# Fitting a minibinder to a DksA C4-type domain-containing protein

The binder covers a helical surface of a DksA C4-type domain-containing protein from Myxococcia, where methionine, leucine and isoleucine side chains lie among polar residues and arginines. The binder has 93 residues and meets this surface with its third and fourth helices.

Target: MSDSSPYTDKANVARWRTRLMHKGMEVNGQLTALLARQNATMATLKLPNEMEPGETKEEKLRRYLNQIIAAQRRLGSEGFGKCATCGVQLPVLALDDAPWLEECGACFAQSHSNALPF

Starting binder: SEEEEKKEKVRRLEEALEKHKKKFEETGNLREMREKLVEALKEILGLEEEIDHLAEPFLPYVEVVEKEGDEEFAKEVAKNLTKFVKNIIKVVQ

All structures and outcomes here are computed, with each modelled complex judged at its interface, and none is measured. Each variant is built on the best design so far, the incumbent, and compared with it. Replacements are always in the binder.

## 1. What does V77F do?

Val77, on binder helix 4, packs against target Met21. With phenylalanine there, predicted affinity falls. The ring finds no steady partner, perhaps because it is too large for the valine's place.

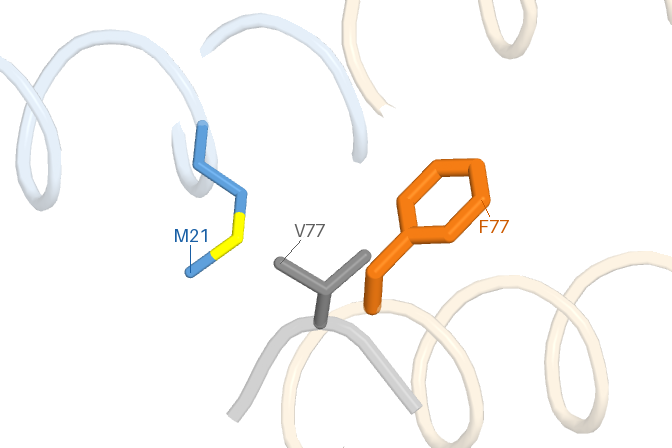
V77F beside target Met21, with the old side chain gray, the new one orange and target residues blue. Each close-up shows one of several predicted models, with close polar atoms joined by dashes; the text follows the consensus of the predictions, so the two can differ.

## 2. How does V91A fare?

Val91, near the end of helix 4, rests on target Thr32 and Ala36. The variant ranks higher and becomes the incumbent. Alanine only grazes those residues and target Gln38, so the gain may reflect relieved crowding.

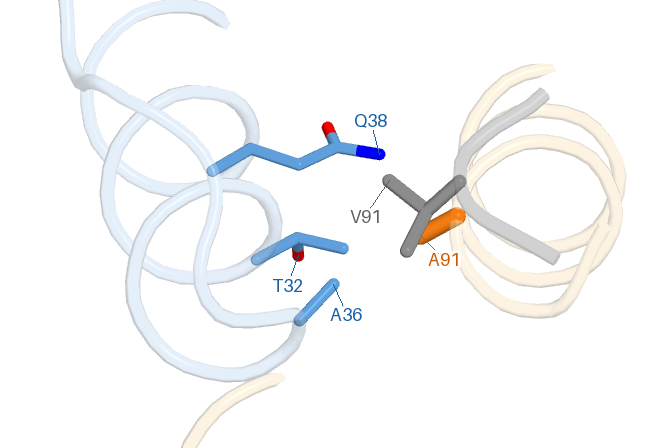
V91A with target Thr32, Ala36 and Gln38.

## 3. What is the effect of L41M?

Leu41, on helix 2, has no steady target contact. The replacement is predicted to be harmful. Methionine has none either, so the contacts leave this unexplained.

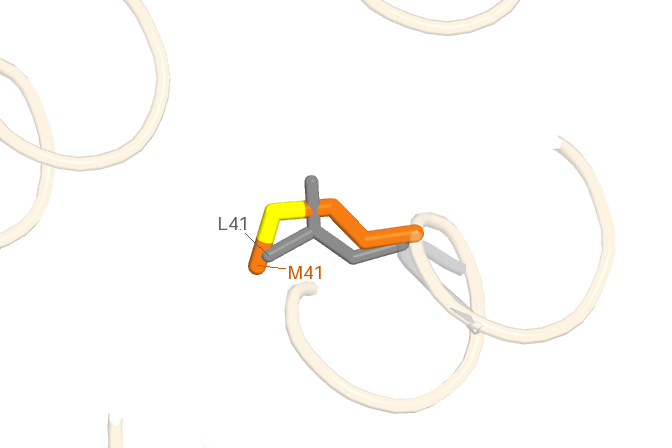
L41M, with no target residue close enough to draw.

## 4. What comes of L54I+A91Q?

Leu54, on helix 3, packs against target Asn28, Leu31 and Leu35 and forms a backbone hydrogen bond with Asn28; Ala91 grazes target Thr32, Ala36 and Gln38. The pair ranks lower. Ile54 keeps only Leu35, Gln91 meets target Thr32 and Ala33, and binder Pro57 loses its backbone hydrogen bond to target Gln72. Either replacement could be responsible.

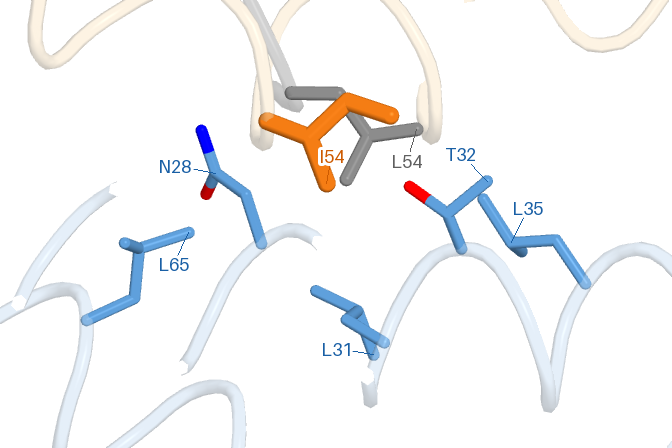
L54I with target Asn28, Leu31, Thr32, Leu35 and Leu65.

## 5. Does V62I matter?

Val62 lies on helix 3 without a steady target partner. Predicted affinity is lower with isoleucine. It also lacks a partner, so the interface offers no clear cause.

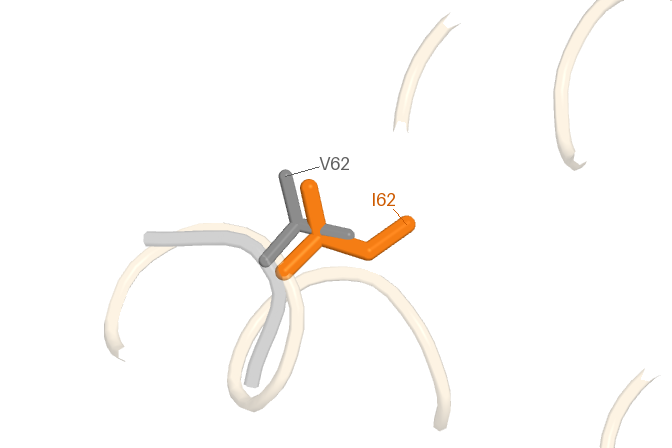
V62I, with no target residue near enough to show.

## 6. What happens with L54F?

Leu54 sits against target Asn28, Leu31 and Leu35. Phenylalanine is predicted to destabilize the complex. It keeps the leucine contacts and the backbone bond to Asn28 but stops packing on Asn28, and binder Pro57 loses its bond to target Gln72. The rigid ring may shift how helix 3 sits.

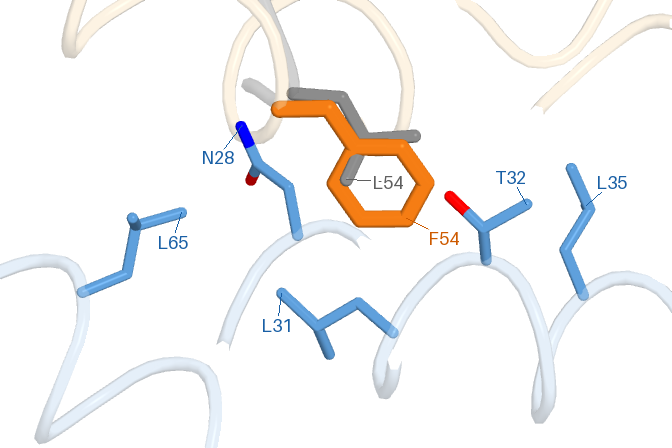
L54F with target Asn28, Leu31, Thr32, Leu35 and Leu65.

## 7. How does Y61F compare?

Tyr61, on helix 3, packs against target Arg17, Met21 and Gln72, and hydrogen-bonds to Gln72 and the Met21 backbone. Predicted affinity falls. Phenylalanine retains the packing without the hydrogen bonds, suggesting that a ring here depends on its hydroxyl.

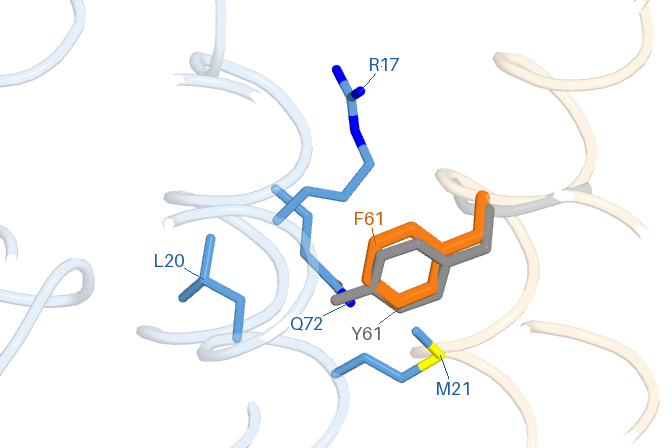
Y61F with target Arg17, Leu20, Met21 and Gln72.

## 8. What follows from E56F?

Glu56, on helix 3, leans on target Ile69. The variant ranks lower. Phenylalanine still touches Ile69, and binder Leu47 gains contact with target Leu35, so lost packing does not account for the result.

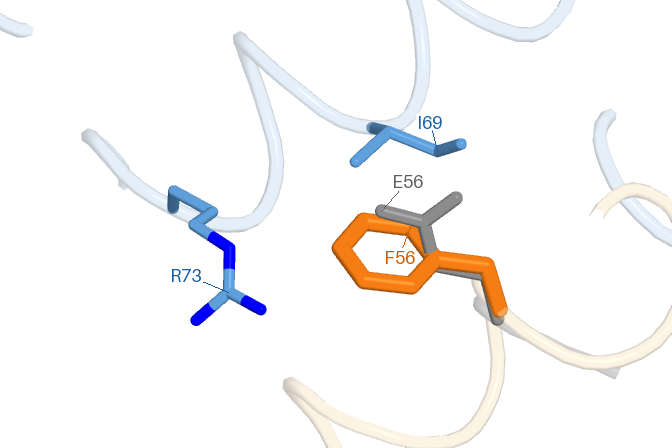
E56F with target Ile69 and Arg73.

## 9. What does L54V+N87Y do?

Leu54 contacts target Asn28, Leu31 and Leu35, while Asn87, on helix 4, brushes target Thr32. Predicted affinity is far lower. Val54 keeps the backbone bond to Asn28 but packs only on Leu31, and binder Pro57 loses its bond to target Gln72. Tyr87 packs on target Gly29 and Thr32 and hydrogen-bonds to the Gly29 backbone, while binder Ile88 gains Thr32. Valine may be too short or tyrosine too bulky; the pair cannot tell us which.

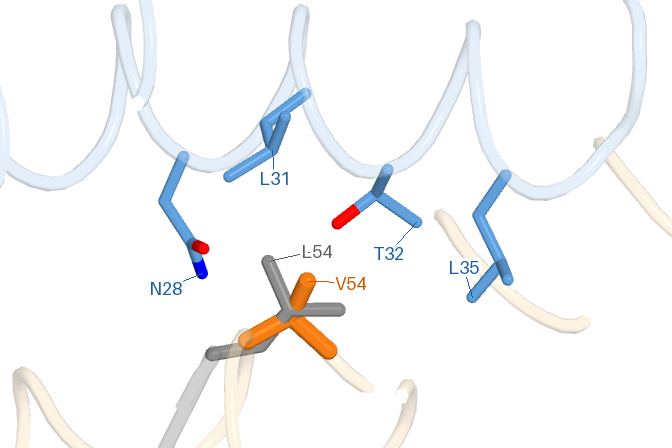
L54V with target Asn28, Leu31, Thr32 and Leu35.

## 10. How does P57W fare?

Pro57, on helix 3, packs against target Leu65 and Ile69 and has a backbone hydrogen bond with Gln72. The replacement is predicted to be harmless, and the incumbent stays. Tryptophan additionally reaches target Met21, Gly24 and Met25, but Gln72 loses its bonds to binder positions 57 and 61, and binder Glu56 leaves Ile69. Gains and losses plausibly cancel.

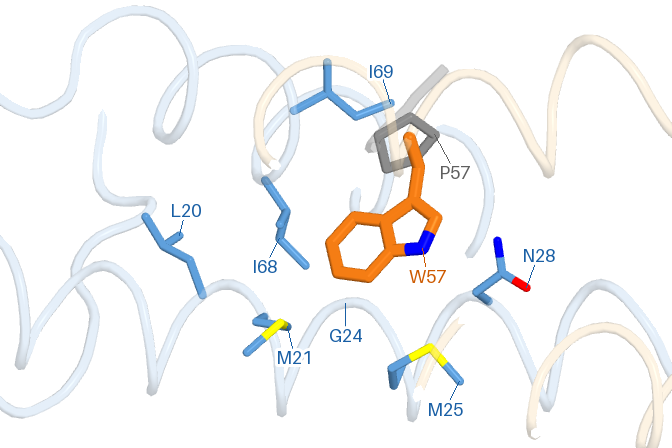
P57W with target Leu20, Met21, Gly24, Met25, Asn28, Ile68 and Ile69.

## 11. What comes of L41M+Y61L?

Leu41 has no steady target partner; Tyr61 packs on target Arg17, Met21 and Gln72 and hydrogen-bonds to the latter two. Predicted affinity rises, and both replacements carry forward. Met41 stays off the interface, while Leu61 packs on Arg17 and Met21 without hydrogen bonds. Since L41M alone ranks lower, Y61L is the likely source of the gain. A smaller aliphatic side chain may fit here better than either ring.

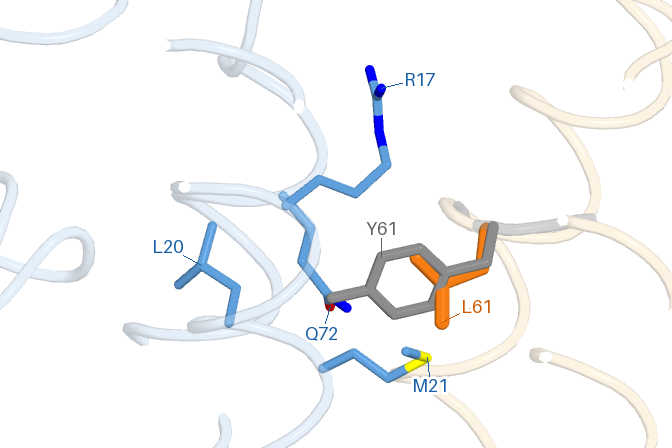
Y61L with target Arg17, Leu20, Met21 and Gln72.

## 12. What is the effect of P57M?

Pro57 rests on target Leu65 and Ile69, with its backbone bonded to Gln72. The replacement is predicted to stabilize the complex and joins the incumbent. Methionine keeps these contacts and adds target Met21, Gly24, Met25 and Asn28. Its flexible chain seems to fill the space that tryptophan reaches without sacrificing the Gln72 bond.

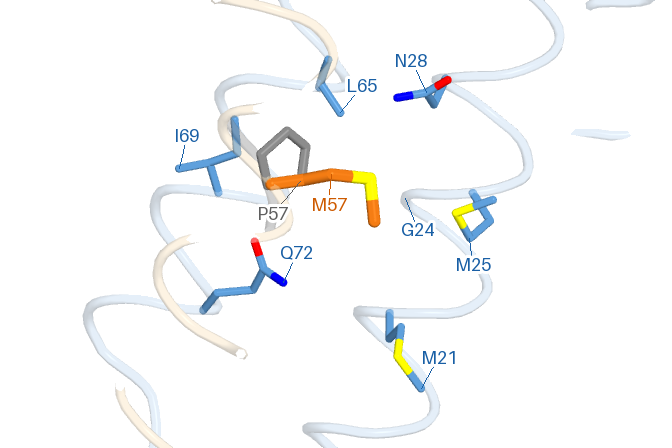
P57M with target Met21, Gly24, Met25, Asn28, Leu65, Ile69 and Gln72.

## 13. What happens with E50F+A91I?

Glu50, on helix 3, packs against target Leu35, and Ala91 lightly touches target Thr32 and Ala36. The variant ranks about level and is not kept. Phe50 covers target Leu31 and Leu35, and Ile91 meets Thr32 and Leu35. Among other shifts, binder Glu49 gains a salt bridge with target Arg62, while binder Asn80 leaves target Met21. The two replacements may offset each other.

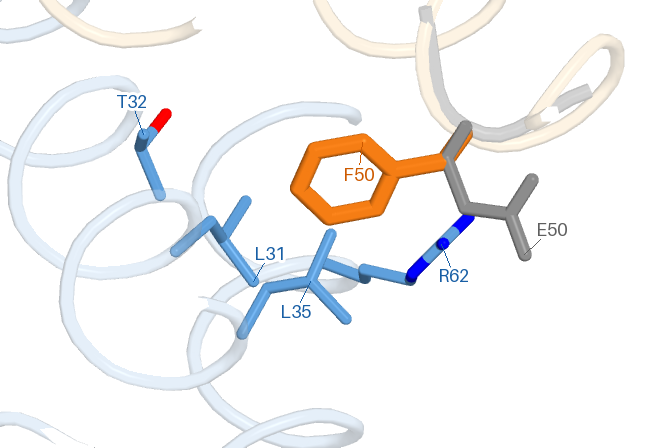
E50F with target Leu31, Thr32, Leu35 and Arg62.

## 14. How does H53E+M57E compare?

His53, on helix 3, packs on target Arg62 and Leu65 and hydrogen-bonds to Asn66; Met57 spans the target from Met21 and Met25 to Leu65 and Ile69. Predicted affinity falls. Glu53 trades the histidine's contacts for a salt bridge with Arg62. Glu57 hydrogen-bonds to target Asn28 and the Met25 backbone but loses its methionine packing and its bond to target Gln72. Burying a charge is probably costly, though neither replacement is tested alone.

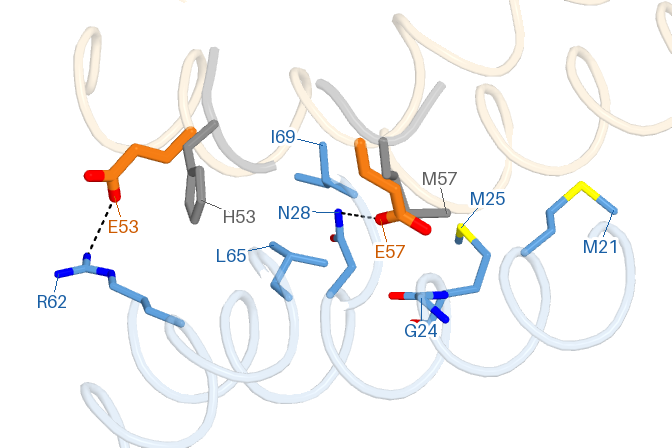
H53E+M57E with target Met21, Gly24, Met25, Asn28, Arg62, Leu65 and Ile69.

## 15. Does E76V matter?

Glu76, on helix 4, lies against target Met21. Predicted affinity is about unchanged, so glutamate stays. Valine makes the same contact, suggesting that the charge is dispensable.

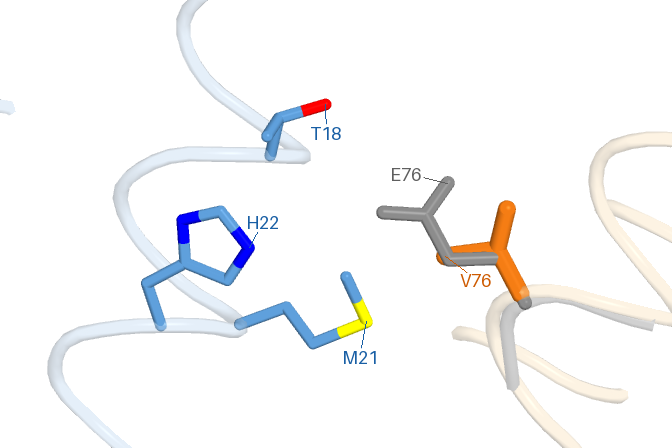
E76V with target Thr18, Met21 and His22.

## 16. What follows from F73L?

Phe73, on helix 4, packs on target Arg17. Leucine is predicted to be harmless but is not adopted. It still meets Arg17, although binder Met57 slips off target Met21. The ring appears unnecessary.

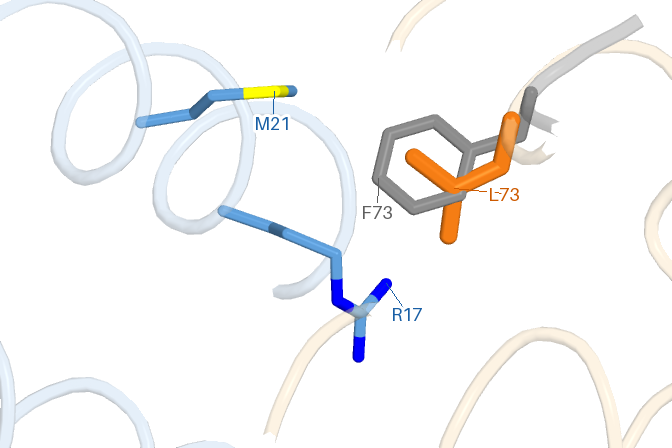
F73L with target Arg17 and Met21.

## 17. What does L54K+E68Q do?

Leu54 packs on target Asn28 and Leu31, with a backbone bond to Asn28; Glu68, on helix 3, skims target Arg17. The variant ranks alongside the incumbent, which stays. Both new residues keep those contacts, lysine's hydrocarbon stem perhaps standing in for leucine. Binder Leu47 takes over target Leu35 from binder Glu50, binder Glu49 pairs with target Arg62, and binder Met57 leaves target Asn28 and Leu65.

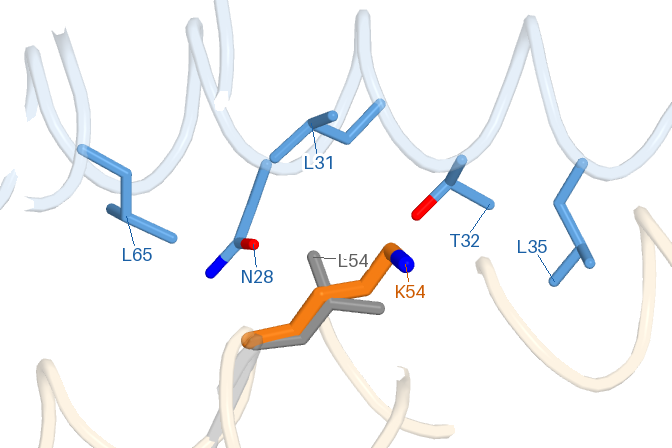
L54K with target Asn28, Leu31, Thr32, Leu35 and Leu65.

## 18. How does E68D fare?

Glu68 makes only glancing contact with target Arg17. Predicted affinity holds steady, and the incumbent remains. The shorter aspartate has no stable partner, so that contact probably contributes little.

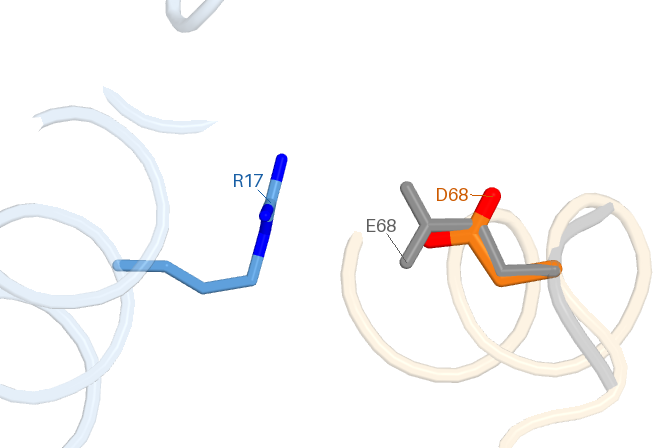
E68D with target Arg17.

## 19. What is the effect of E76L?

Glu76 packs against target Met21. The variant ranks about the same and is not carried forward. Leucine, like valine, preserves the contact, so extra hydrophobicity seems to add nothing here.

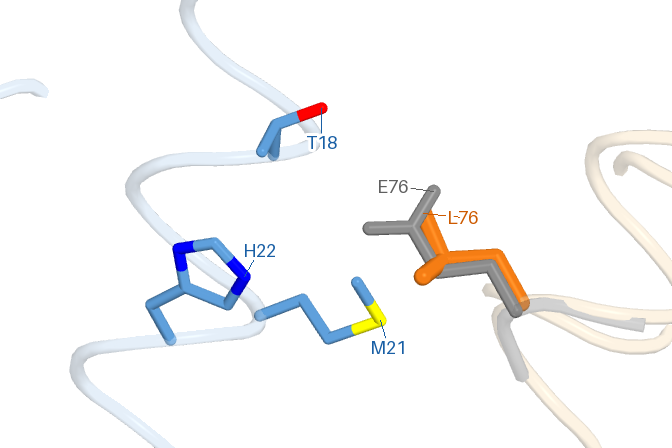
E76L with target Thr18, Met21 and His22.

## Which design comes out on top?

The best design carries L41M+P57M+Y61L+V91A. It ranks far higher than the starting binder, and its interface is predicted with confidence.

Final binder: SEEEEKKEKVRRLEEALEKHKKKFEETGNLREMREKLVEAMKEILGLEEEIDHLAEMFLPLVEVVEKEGDEEFAKEVAKNLTKFVKNIIKAVQ

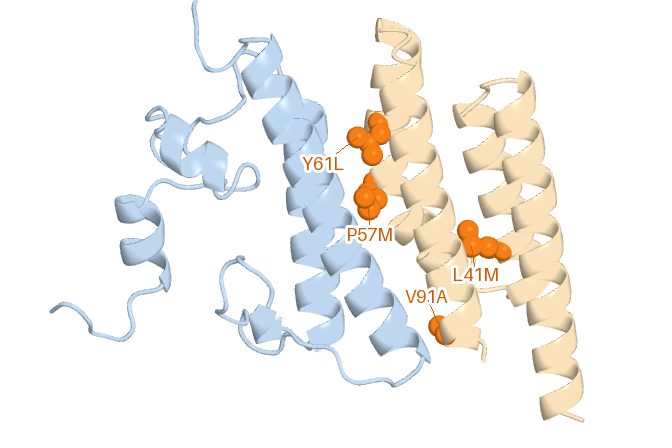
The whole final complex, with the target pale blue, the binder pale orange and side chains that differ from the start as orange spheres.

## What does this target want from a binder?

The predictions favor an interface centred on binder helix 3: flexible, nonpolar methionine at 57, bridging target Met21 and Met25 to Leu65 and Ile69; leucine at 61 against target Arg17 and Met21; and leucine at 54 against target Asn28 and Leu31, where lysine is tolerated in one pairing. Around them, the model retains binder His53 on target Arg62, Leu65 and Asn66, binder Phe58 on target Met25, and a salt bridge from binder Glu63 to target Arg73.

On helix 4, the predictions favor alanine over valine at 91 and valine over phenylalanine at 77. Positions 68, 73 and 76 accept the replacements tried, without gain. The predictions argue against phenylalanine at 54, 56 or 61 and isoleucine at 62. Less certainly, since these come only in pairs, they discourage valine or isoleucine at 54, tyrosine at 87, glutamine at 91 and glutamates at 53 and 57.